# Mutating a minibinder against a DUF1493 family protein

The target is a DUF1493 family protein from Marixanthomonas spongiae: MNMKRDTIFKKIRELIIRERWEYDFVIKESTSLQDDLKIYGDDATDFLTKFCEEFNCKPKDFKFDDYFAPEPSWTDLFRKKKKYKSFTVLDLIKAAEKGTLT

The starting binder is a 66-residue miniprotein: PPSEFFPNTPTGRAKLRAAERLARNSPDPTVRRLARIALRDGLSGLTPEERFYLRKAVFVEMFANQ

Backbone model:
């Protein structure tokens, strides 16, 4: 509970770059994992696994399908469109502060 | 192949143990079936939708305390 928010944010940016790549924009608290960082499908499960390992965080009733599309496929022309809620870096910061991903 | 879904890393071993628990104990019969297929055949036994369904369940199970 004593980790400062600025430290958590710095660690989250480092995790994002380590698991993905260095983006050509500044990662802010408002940055969306899916819309801005293009993290969805299996990439999202992999990223959240690493996040929860690093921050000792547990999913609790986490509505994954509200936030992240499934893995894209060659049949995307036939898939139904769905709108997703935004899950941001701020949401990761809050999860790290609480120890739970909701 | 099984190594892609369950790499020989600490994270991959945790995924493997979670999949084994899900195959035996998940209340969702779909999760039980998909976990058994993944343990037997790896990713090649699952469609992309089935992989995603199972990976979400594995994620939750990995961090369940018991």
């Amino acid at each position: 509970m004593n980790m400062k928010r600025d430290t958590i944010f710095k660690k989250i940016r480092e995790l994002i770059i380590r698991e993905r790549w260095e983006y050509d924009f500044v990662i802010k608290e408002s940055t969306s994992l899916q819309d801005d960082l293009k993290i969805y499908g299996d990439d999202a499960t992999d990223f959240l696994t690493k996040f929860c390992e690093e921050f000792n965080c547990k999913p609790k009733d986490f509505k994954f399908d509200d936030y992240f599309a499934p893995e894209p496929s060659w049949t995307d022309l036939f898939r139904k469109k769905k709108k997703y809620k935004s899950f941001t870096v701020l949401d990761l910061i809050k999860a790290a502060e609480k120890g739970t991903l909701t | 192949p099984p190594s892609e879904f369950f790499p020989n890393t600490p994270t991959g071993r945790a995924k493997l143990r979670a999949a084994e628990r899900l195959a035996r104990n998940s209340p969702d019969p779909t999760v039980r079936r998909l976990a058994r297929i993944a343990l037997r055949d790896g990713l090649s036994g699952l469609t992309p939708e089935e992989r995603f369904y199972l990976r979400k369940a594995v994620f939750v199970e990995m961090f369940a305390n018991q």

The target site is mostly helical. It combines acidic residues (Asp42, Asp46, Glu53, Asp65), lysines (Lys50, Lys58) and nonpolar surfaces around Leu48 and Phe64. The binder meets it mainly with helix 3, with further contacts from helix 1.

All structures and binding changes here come from computer modelling, not measurement. Each mutant is compared with the parent, the best design so far. Mutations always refer to binder residues.

## Phe52→Trp

Phe52, in helix 3, rests against the target's Gly41, Phe64, Ala69 and Pro70. The Trp52 form is predicted to grip the target less tightly.

Tryptophan trades target Ala69 for Thr45 and hydrogen-bonds to Asp65, while binder Phe63 loses touch with target Lys58. The larger ring may fit less well despite its new bond.

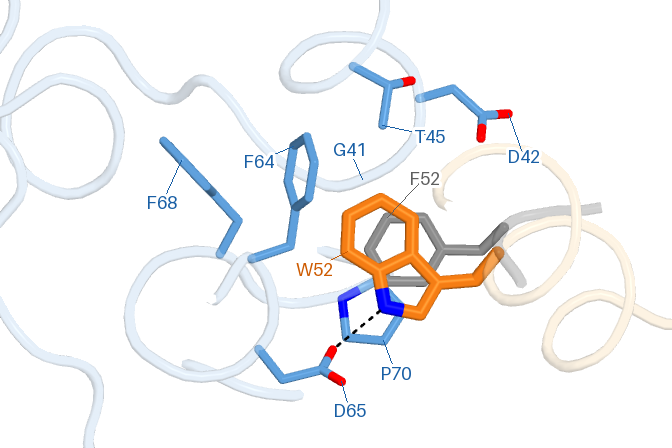
Phe52→Trp near target Gly41, Thr45, Phe64, Asp65 and Pro70, with the old side chain gray, the new one orange and target residues blue. These views use one predicted model apiece and draw its polar contacts as dashes; the text counts only contacts that most of the models share.

## Lys15→Ile/Asn65→Ser

Lys15, in helix 1, forms a salt bridge with target Asp46, and Asn65, in the tail, hydrogen-bonds to target Lys58. After these mutations, the binder likely binds far more loosely.

The model finds no reliable placement. Isoleucine cannot pair with an acid and serine has a shorter reach, so either could contribute.

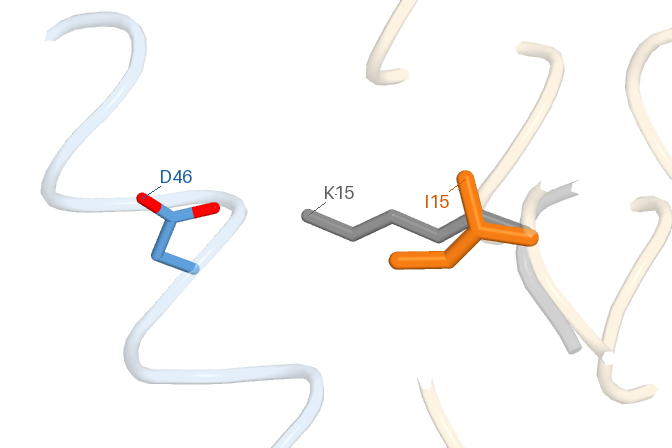
Lys15→Ile beside target Asp46.

## Thr11→Glu/Arg55→Lys

Thr11, in helix 1, hydrogen-bonds to target Lys50 and Glu53. Arg55, in helix 3, forms salt bridges with target Asp42 and Asp46. Against the parent, this pair lowers predicted affinity.

Lys55 keeps those bridges. Glu11 pairs with target Lys50 but also sits close to Glu53. Repulsion between the acids is plausible, though the lysine may share the blame.

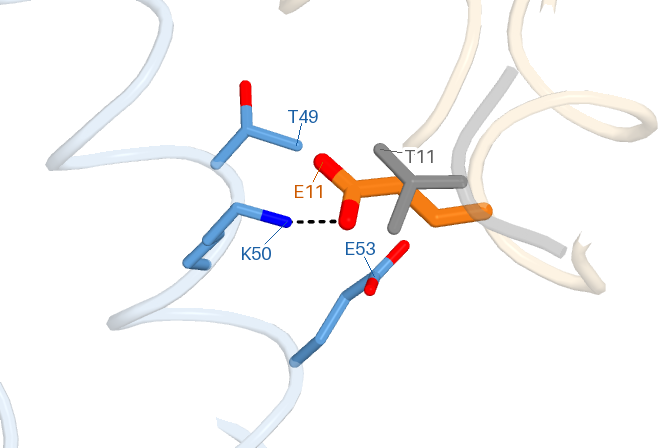
Thr11→Glu among target Thr49, Lys50 and Glu53.

## Phe52→Tyr/Asn65→Arg

Phe52 covers the target patch around Phe64, and Asn65 bonds to target Lys58. This variant is expected to bind less avidly than the parent.

Tyr52 hydrogen-bonds to the backbone of target Phe68 but leaves Phe64 and Ala69. Arg65 only grazes the similarly charged Lys58, and binder Thr11 loses its bond to target Lys50. Any of these losses could matter.

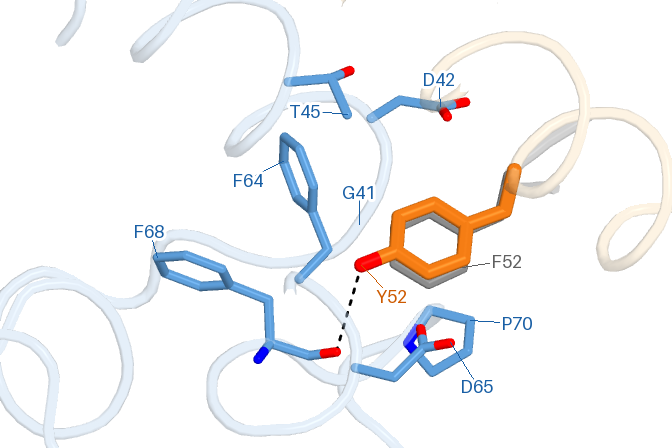
Phe52→Tyr near target Gly41, Phe64, Phe68 and Pro70.

## Thr11→Glu/Phe59→Val

Thr11 bonds to target Lys50 and Glu53. Phe59, in helix 3, nestles among target Leu48, Thr49, Cys52, Pro59 and Leu101. The doubly mutated form is predicted to hold the target far less tightly.

No convincing complex emerges. Valine probably leaves this hydrophobic pocket underfilled, although Glu11 may add to the cost.

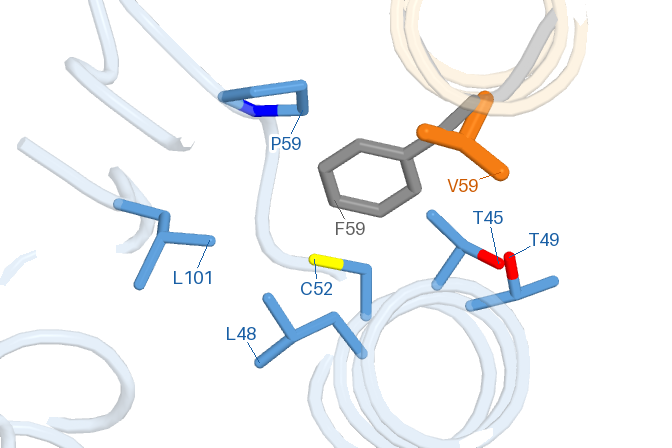
Phe59→Val laid onto the parent's pose, near target Leu48, Thr49, Cys52, Pro59 and Leu101.

## Phe52→Val

The ring of Phe52 spans target Gly41, Phe64, Ala69 and Pro70. With valine instead, the binder likely binds much more loosely.

Its position on the target becomes uncertain. Valine is also hydrophobic, so the patch appears to need the breadth of a ring.

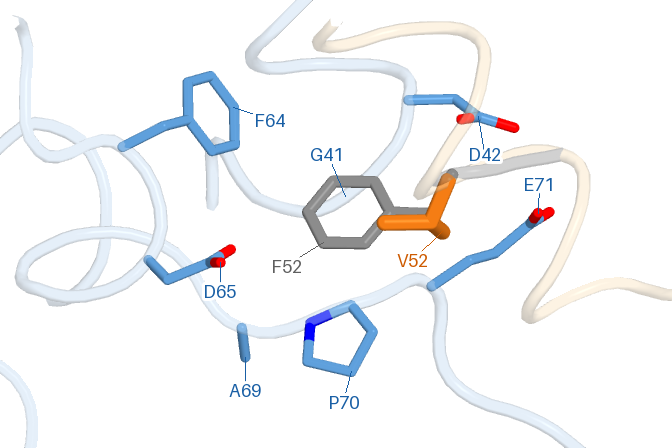
Phe52→Val laid onto the parent's pose, near target Gly41, Phe64, Ala69 and Pro70.

## Phe59→Met/Met62→Val

Phe59 fills the pocket by target Leu48, and Met62, one helical turn along, leans on target Thr49. Relative to the parent, these mutations sharply lower predicted affinity.

No binding mode is well supported. Flexible methionine may replace a rigid ring poorly, while valine is short and less comfortable in a helix. Their effects cannot be separated.

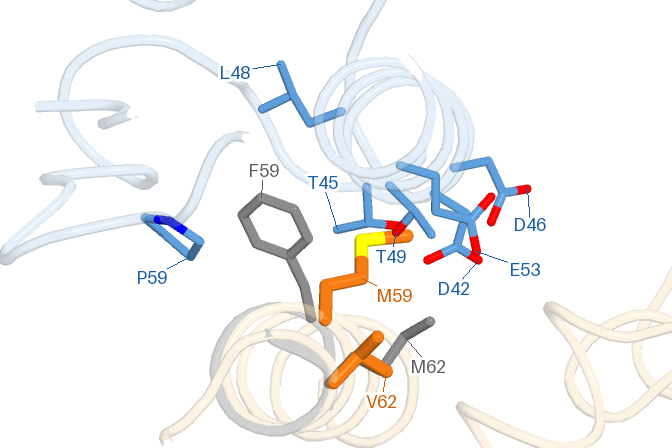
Phe59→Met/Met62→Val laid onto the parent's pose, near target Leu48, Thr49 and Pro59.

## Ala14→Arg/Glu49→Asp

Neither Ala14 in helix 1 nor Glu49 in helix 3 touches the target consistently. This variant is predicted to bind more avidly than the parent.

Arg14 reaches target Glu53 to form a salt bridge, while Asp49 makes no lasting contact. The bridge is the likelier explanation, though neither mutation is tested alone. Both carry forward into the new parent.

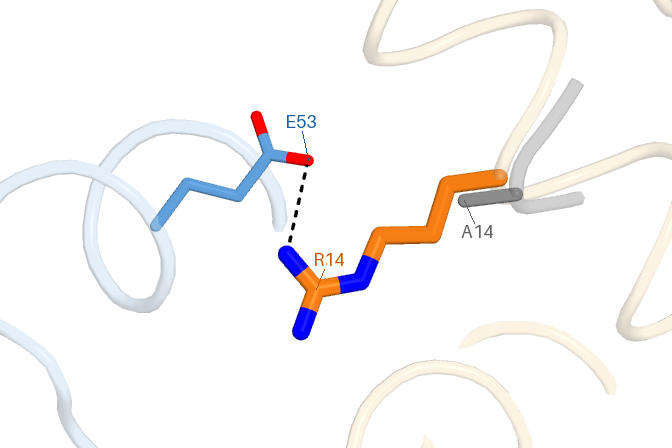
Ala14→Arg beside target Glu53.

## Thr11→Arg/Lys15→Arg

Thr11 lies against target Lys50 and Glu53, bonding to both, and Lys15 pairs with target Asp46. The form with both arginines is expected to grip the target more tightly.

Arg11 lies along target Thr49, Lys50 and Glu53 and makes a salt bridge with Glu53, while Arg15 has no stable partner. The new bridge and packing may outweigh both the lost Asp46 pairing and the nearby positive charge of Lys50. This mutant becomes the parent.

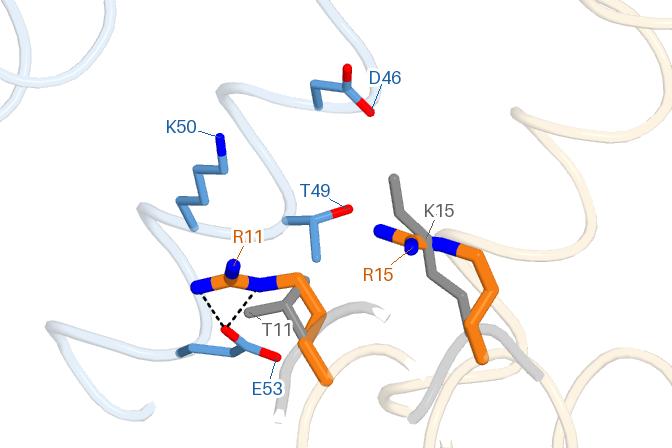
Thr11→Arg/Lys15→Arg near target Asp46, Thr49, Lys50 and Glu53.

## Phe52→Trp/Lys56→Pro

Phe52 now touches target Gly41, Phe64 and Pro70. Lys56, in helix 3, rests on target Phe64 and pairs with Asp65. After these mutations, the binder likely binds far more loosely.

Trp52 adds target Phe68 and Ala69, but Pro56 forfeits the salt bridge. Binder Arg55 also loses target Asp46, and binder Met62 loses target Thr49. Proline may distort the helix, compounding any cost of tryptophan.

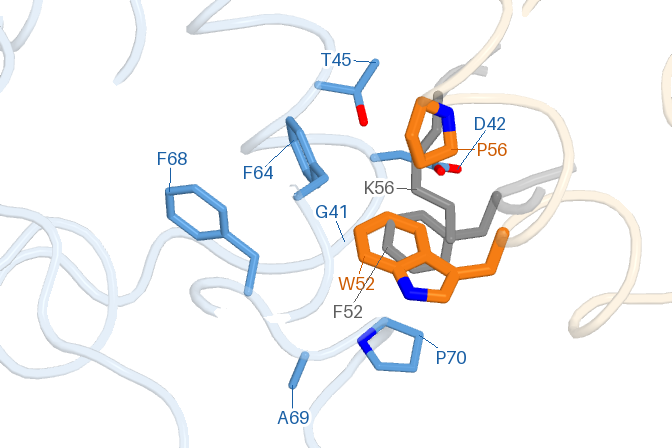
Phe52→Trp/Lys56→Pro near target Gly41, Phe64, Phe68, Ala69 and Pro70.

## Phe52→His

Phe52 sits against target Gly41, Phe64 and Pro70. With the parent as the baseline, histidine here lowers predicted affinity.

His52 keeps those neighbors and adds a hydrogen bond to target Asp42. The contacts alone do not explain the drop, but a smaller, more polar ring may gain less from burial.

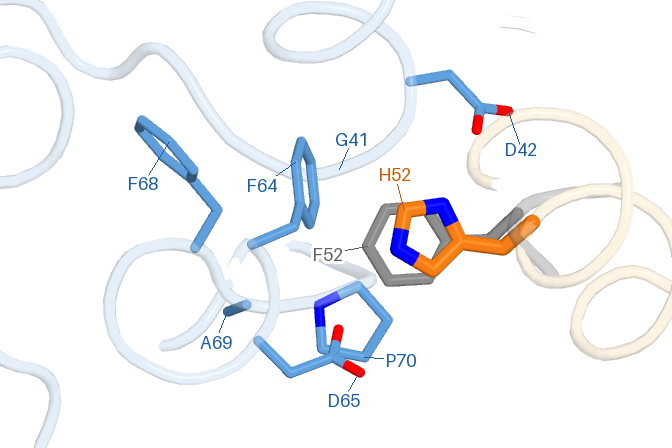
Phe52→His near target Gly41, Asp42, Phe64 and Pro70.

## Lys56→Ala/Phe59→Ile

Lys56 pairs with target Asp65, and Phe59 occupies the pocket by target Leu48. This variant is likely to bind much less avidly than the parent.

The model cannot place it with confidence. Alanine removes the charge and isoleucine removes the ring, probably weakening neighboring anchors together.

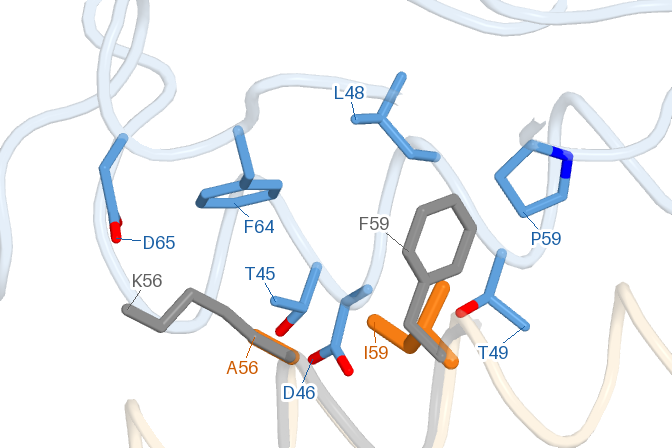
Lys56→Ala/Phe59→Ile laid onto the parent's pose, near target Leu48, Pro59, Phe64 and Asp65.

## Phe59→Leu/Phe63→Asn

Phe59 sits in its pocket, and Phe63, at the end of helix 3, covers target Thr49, Cys52, Glu53, Lys58 and Pro59. The mutated form is predicted to grip the target about as tightly as the parent.

However, it docks differently. Leu59 moves to target Asp42, Thr45 and Asp46, and Asn63 has no persistent contact. The tie therefore does not show that the original pose tolerates these residues. The parent is kept.

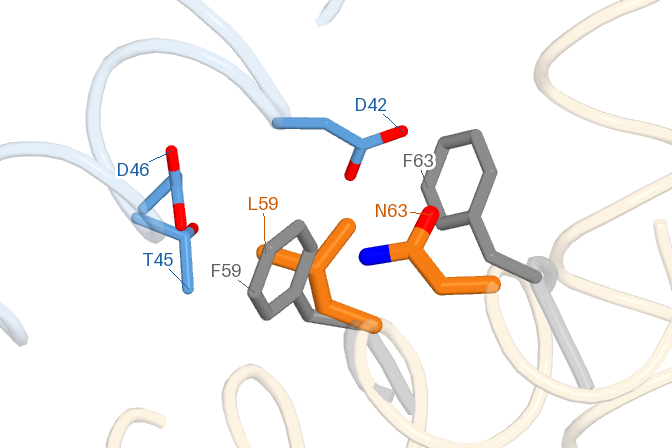
Phe59→Leu/Phe63→Asn with the parent laid onto the new pose, near target Asp42, Thr45 and Asp46.

## Arg11→Gln/Arg51→Met

Arg11 lies along target Thr49 and Lys50 and pairs with Glu53. Arg51, in helix 3, has no regular target contact. After these mutations, the binder likely binds much more loosely.

Gln11 keeps target Thr49 and Lys50 but loses Glu53, and Met51 just brushes target Asp42. The missing bridge may matter, as may the reduced positive charge facing an acidic site.

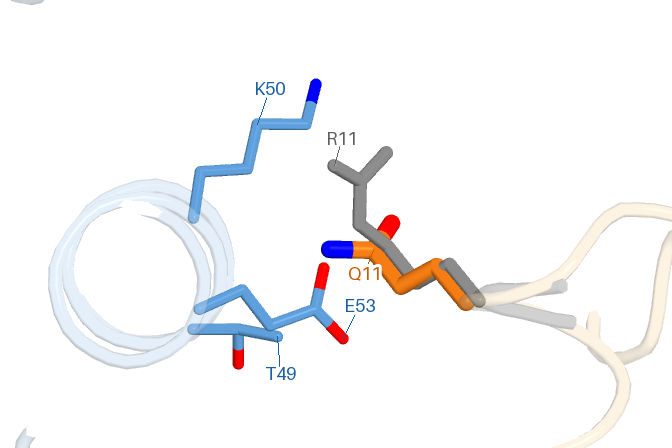
Arg11→Gln among target Thr49, Lys50 and Glu53.

## Phe63→Tyr

Phe63 lies across target Thr49, Cys52, Glu53, Lys58 and Pro59. Compared with the parent, tyrosine here greatly lowers predicted affinity.

No dependable pose is found. The only addition is a hydroxyl, which suggests that the ring's tip lacks room or a polar partner.

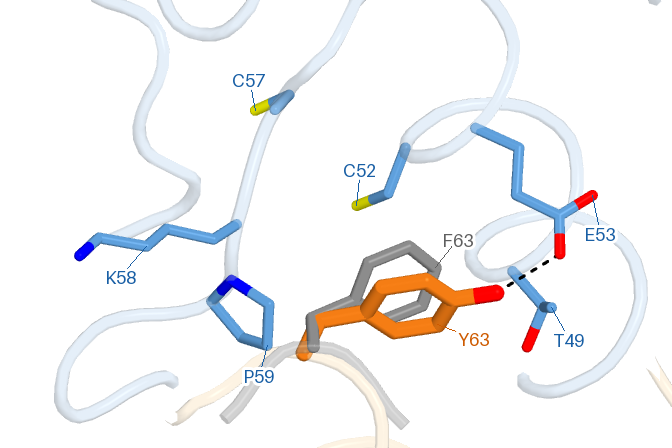
Phe63→Tyr near target Thr49, Cys52, Glu53, Lys58 and Pro59.

## Phe52→Trp in the current parent

Phe52 contacts target Gly41, Phe64 and Pro70, now in a binder with a more arginine-rich helix 1. The Trp52 variant is expected to bind less avidly than this parent.

Tryptophan again reaches target Thr45 and bonds to Asp65. The same result in both backgrounds suggests a local preference for phenylalanine that added contacts do not overcome.

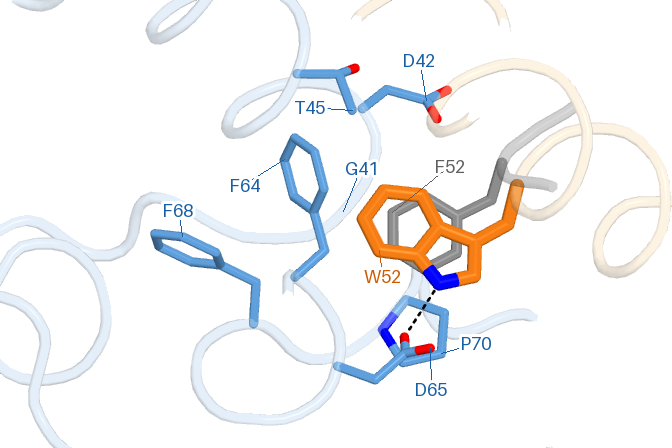
Phe52→Trp near target Gly41, Thr45, Phe64, Asp65 and Pro70.

## Pro7→Gly

Pro7, in the loop before helix 1, makes no sustained contact with the target. The Gly7 form is predicted to grip the target more tightly.

Glycine makes no contact either, but binder Arg15 gains a salt bridge with target Asp46, and the backbone of binder Gln66 hydrogen-bonds to target Lys58. A more flexible loop may let the binder settle better, though this is an indirect inference. The mutation is kept.

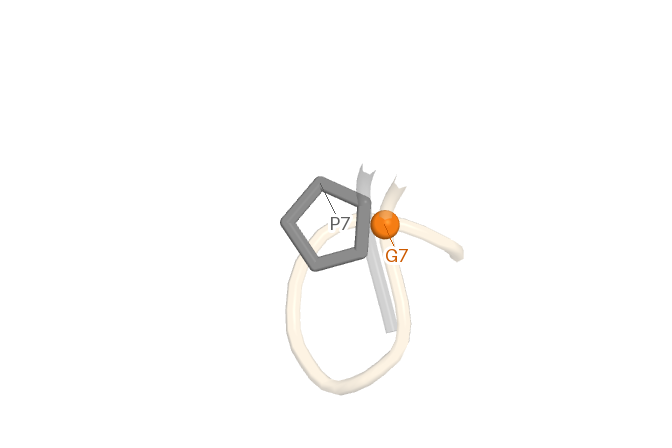
Pro7→Gly, with no target residue close enough to be drawn.

## The resulting design

The best design carries Pro7→Gly/Thr11→Arg/Ala14→Arg/Lys15→Arg/Glu49→Asp. It is predicted to bind far better than the starting binder, with a confidently modelled interface.

Its sequence is: PPSEFFGNTPRGRRRLRAAERLARNSPDPTVRRLARIALRDGLSGLTPDERFYLRKAVFVEMFANQ

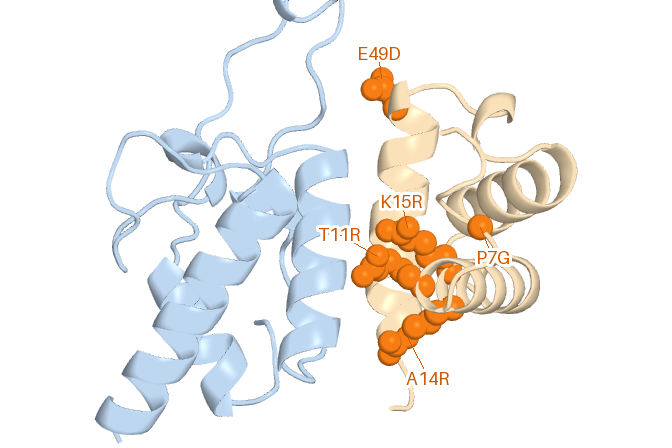
The final complex, with the target pale blue, the binder pale orange and side chains that differ from the start as orange spheres.

## What this target wants from a binder

The predictions favor a hydrophobic core of phenylalanines on helix 3: Phe52 against target Gly41, Phe64 and Pro70, Phe59 in the pocket by target Leu48, and Phe63 beside target Cys52 and Pro59. Binder Met62 adds packing on target Thr49. The evidence is clearest at 52 and 63, since Phe59 is only ever changed alongside another residue.

Around that core, they favor long, positive side chains. Binder Arg11 and Arg14 pair with target Glu53, Arg15 with Asp46, Arg55 with Asp42 and Asp46, and Lys56 with Asp65. Glycine is preferred to proline at binder position 7, away from the interface.

The predictions argue against shrinking or enlarging the core rings, or giving them polar groups for the sake of a hydrogen bond. With less certainty, because these mutations come in pairs, they also disfavor an acid at position 11, proline within helix 3, and removing the positive charges that face the target's acids.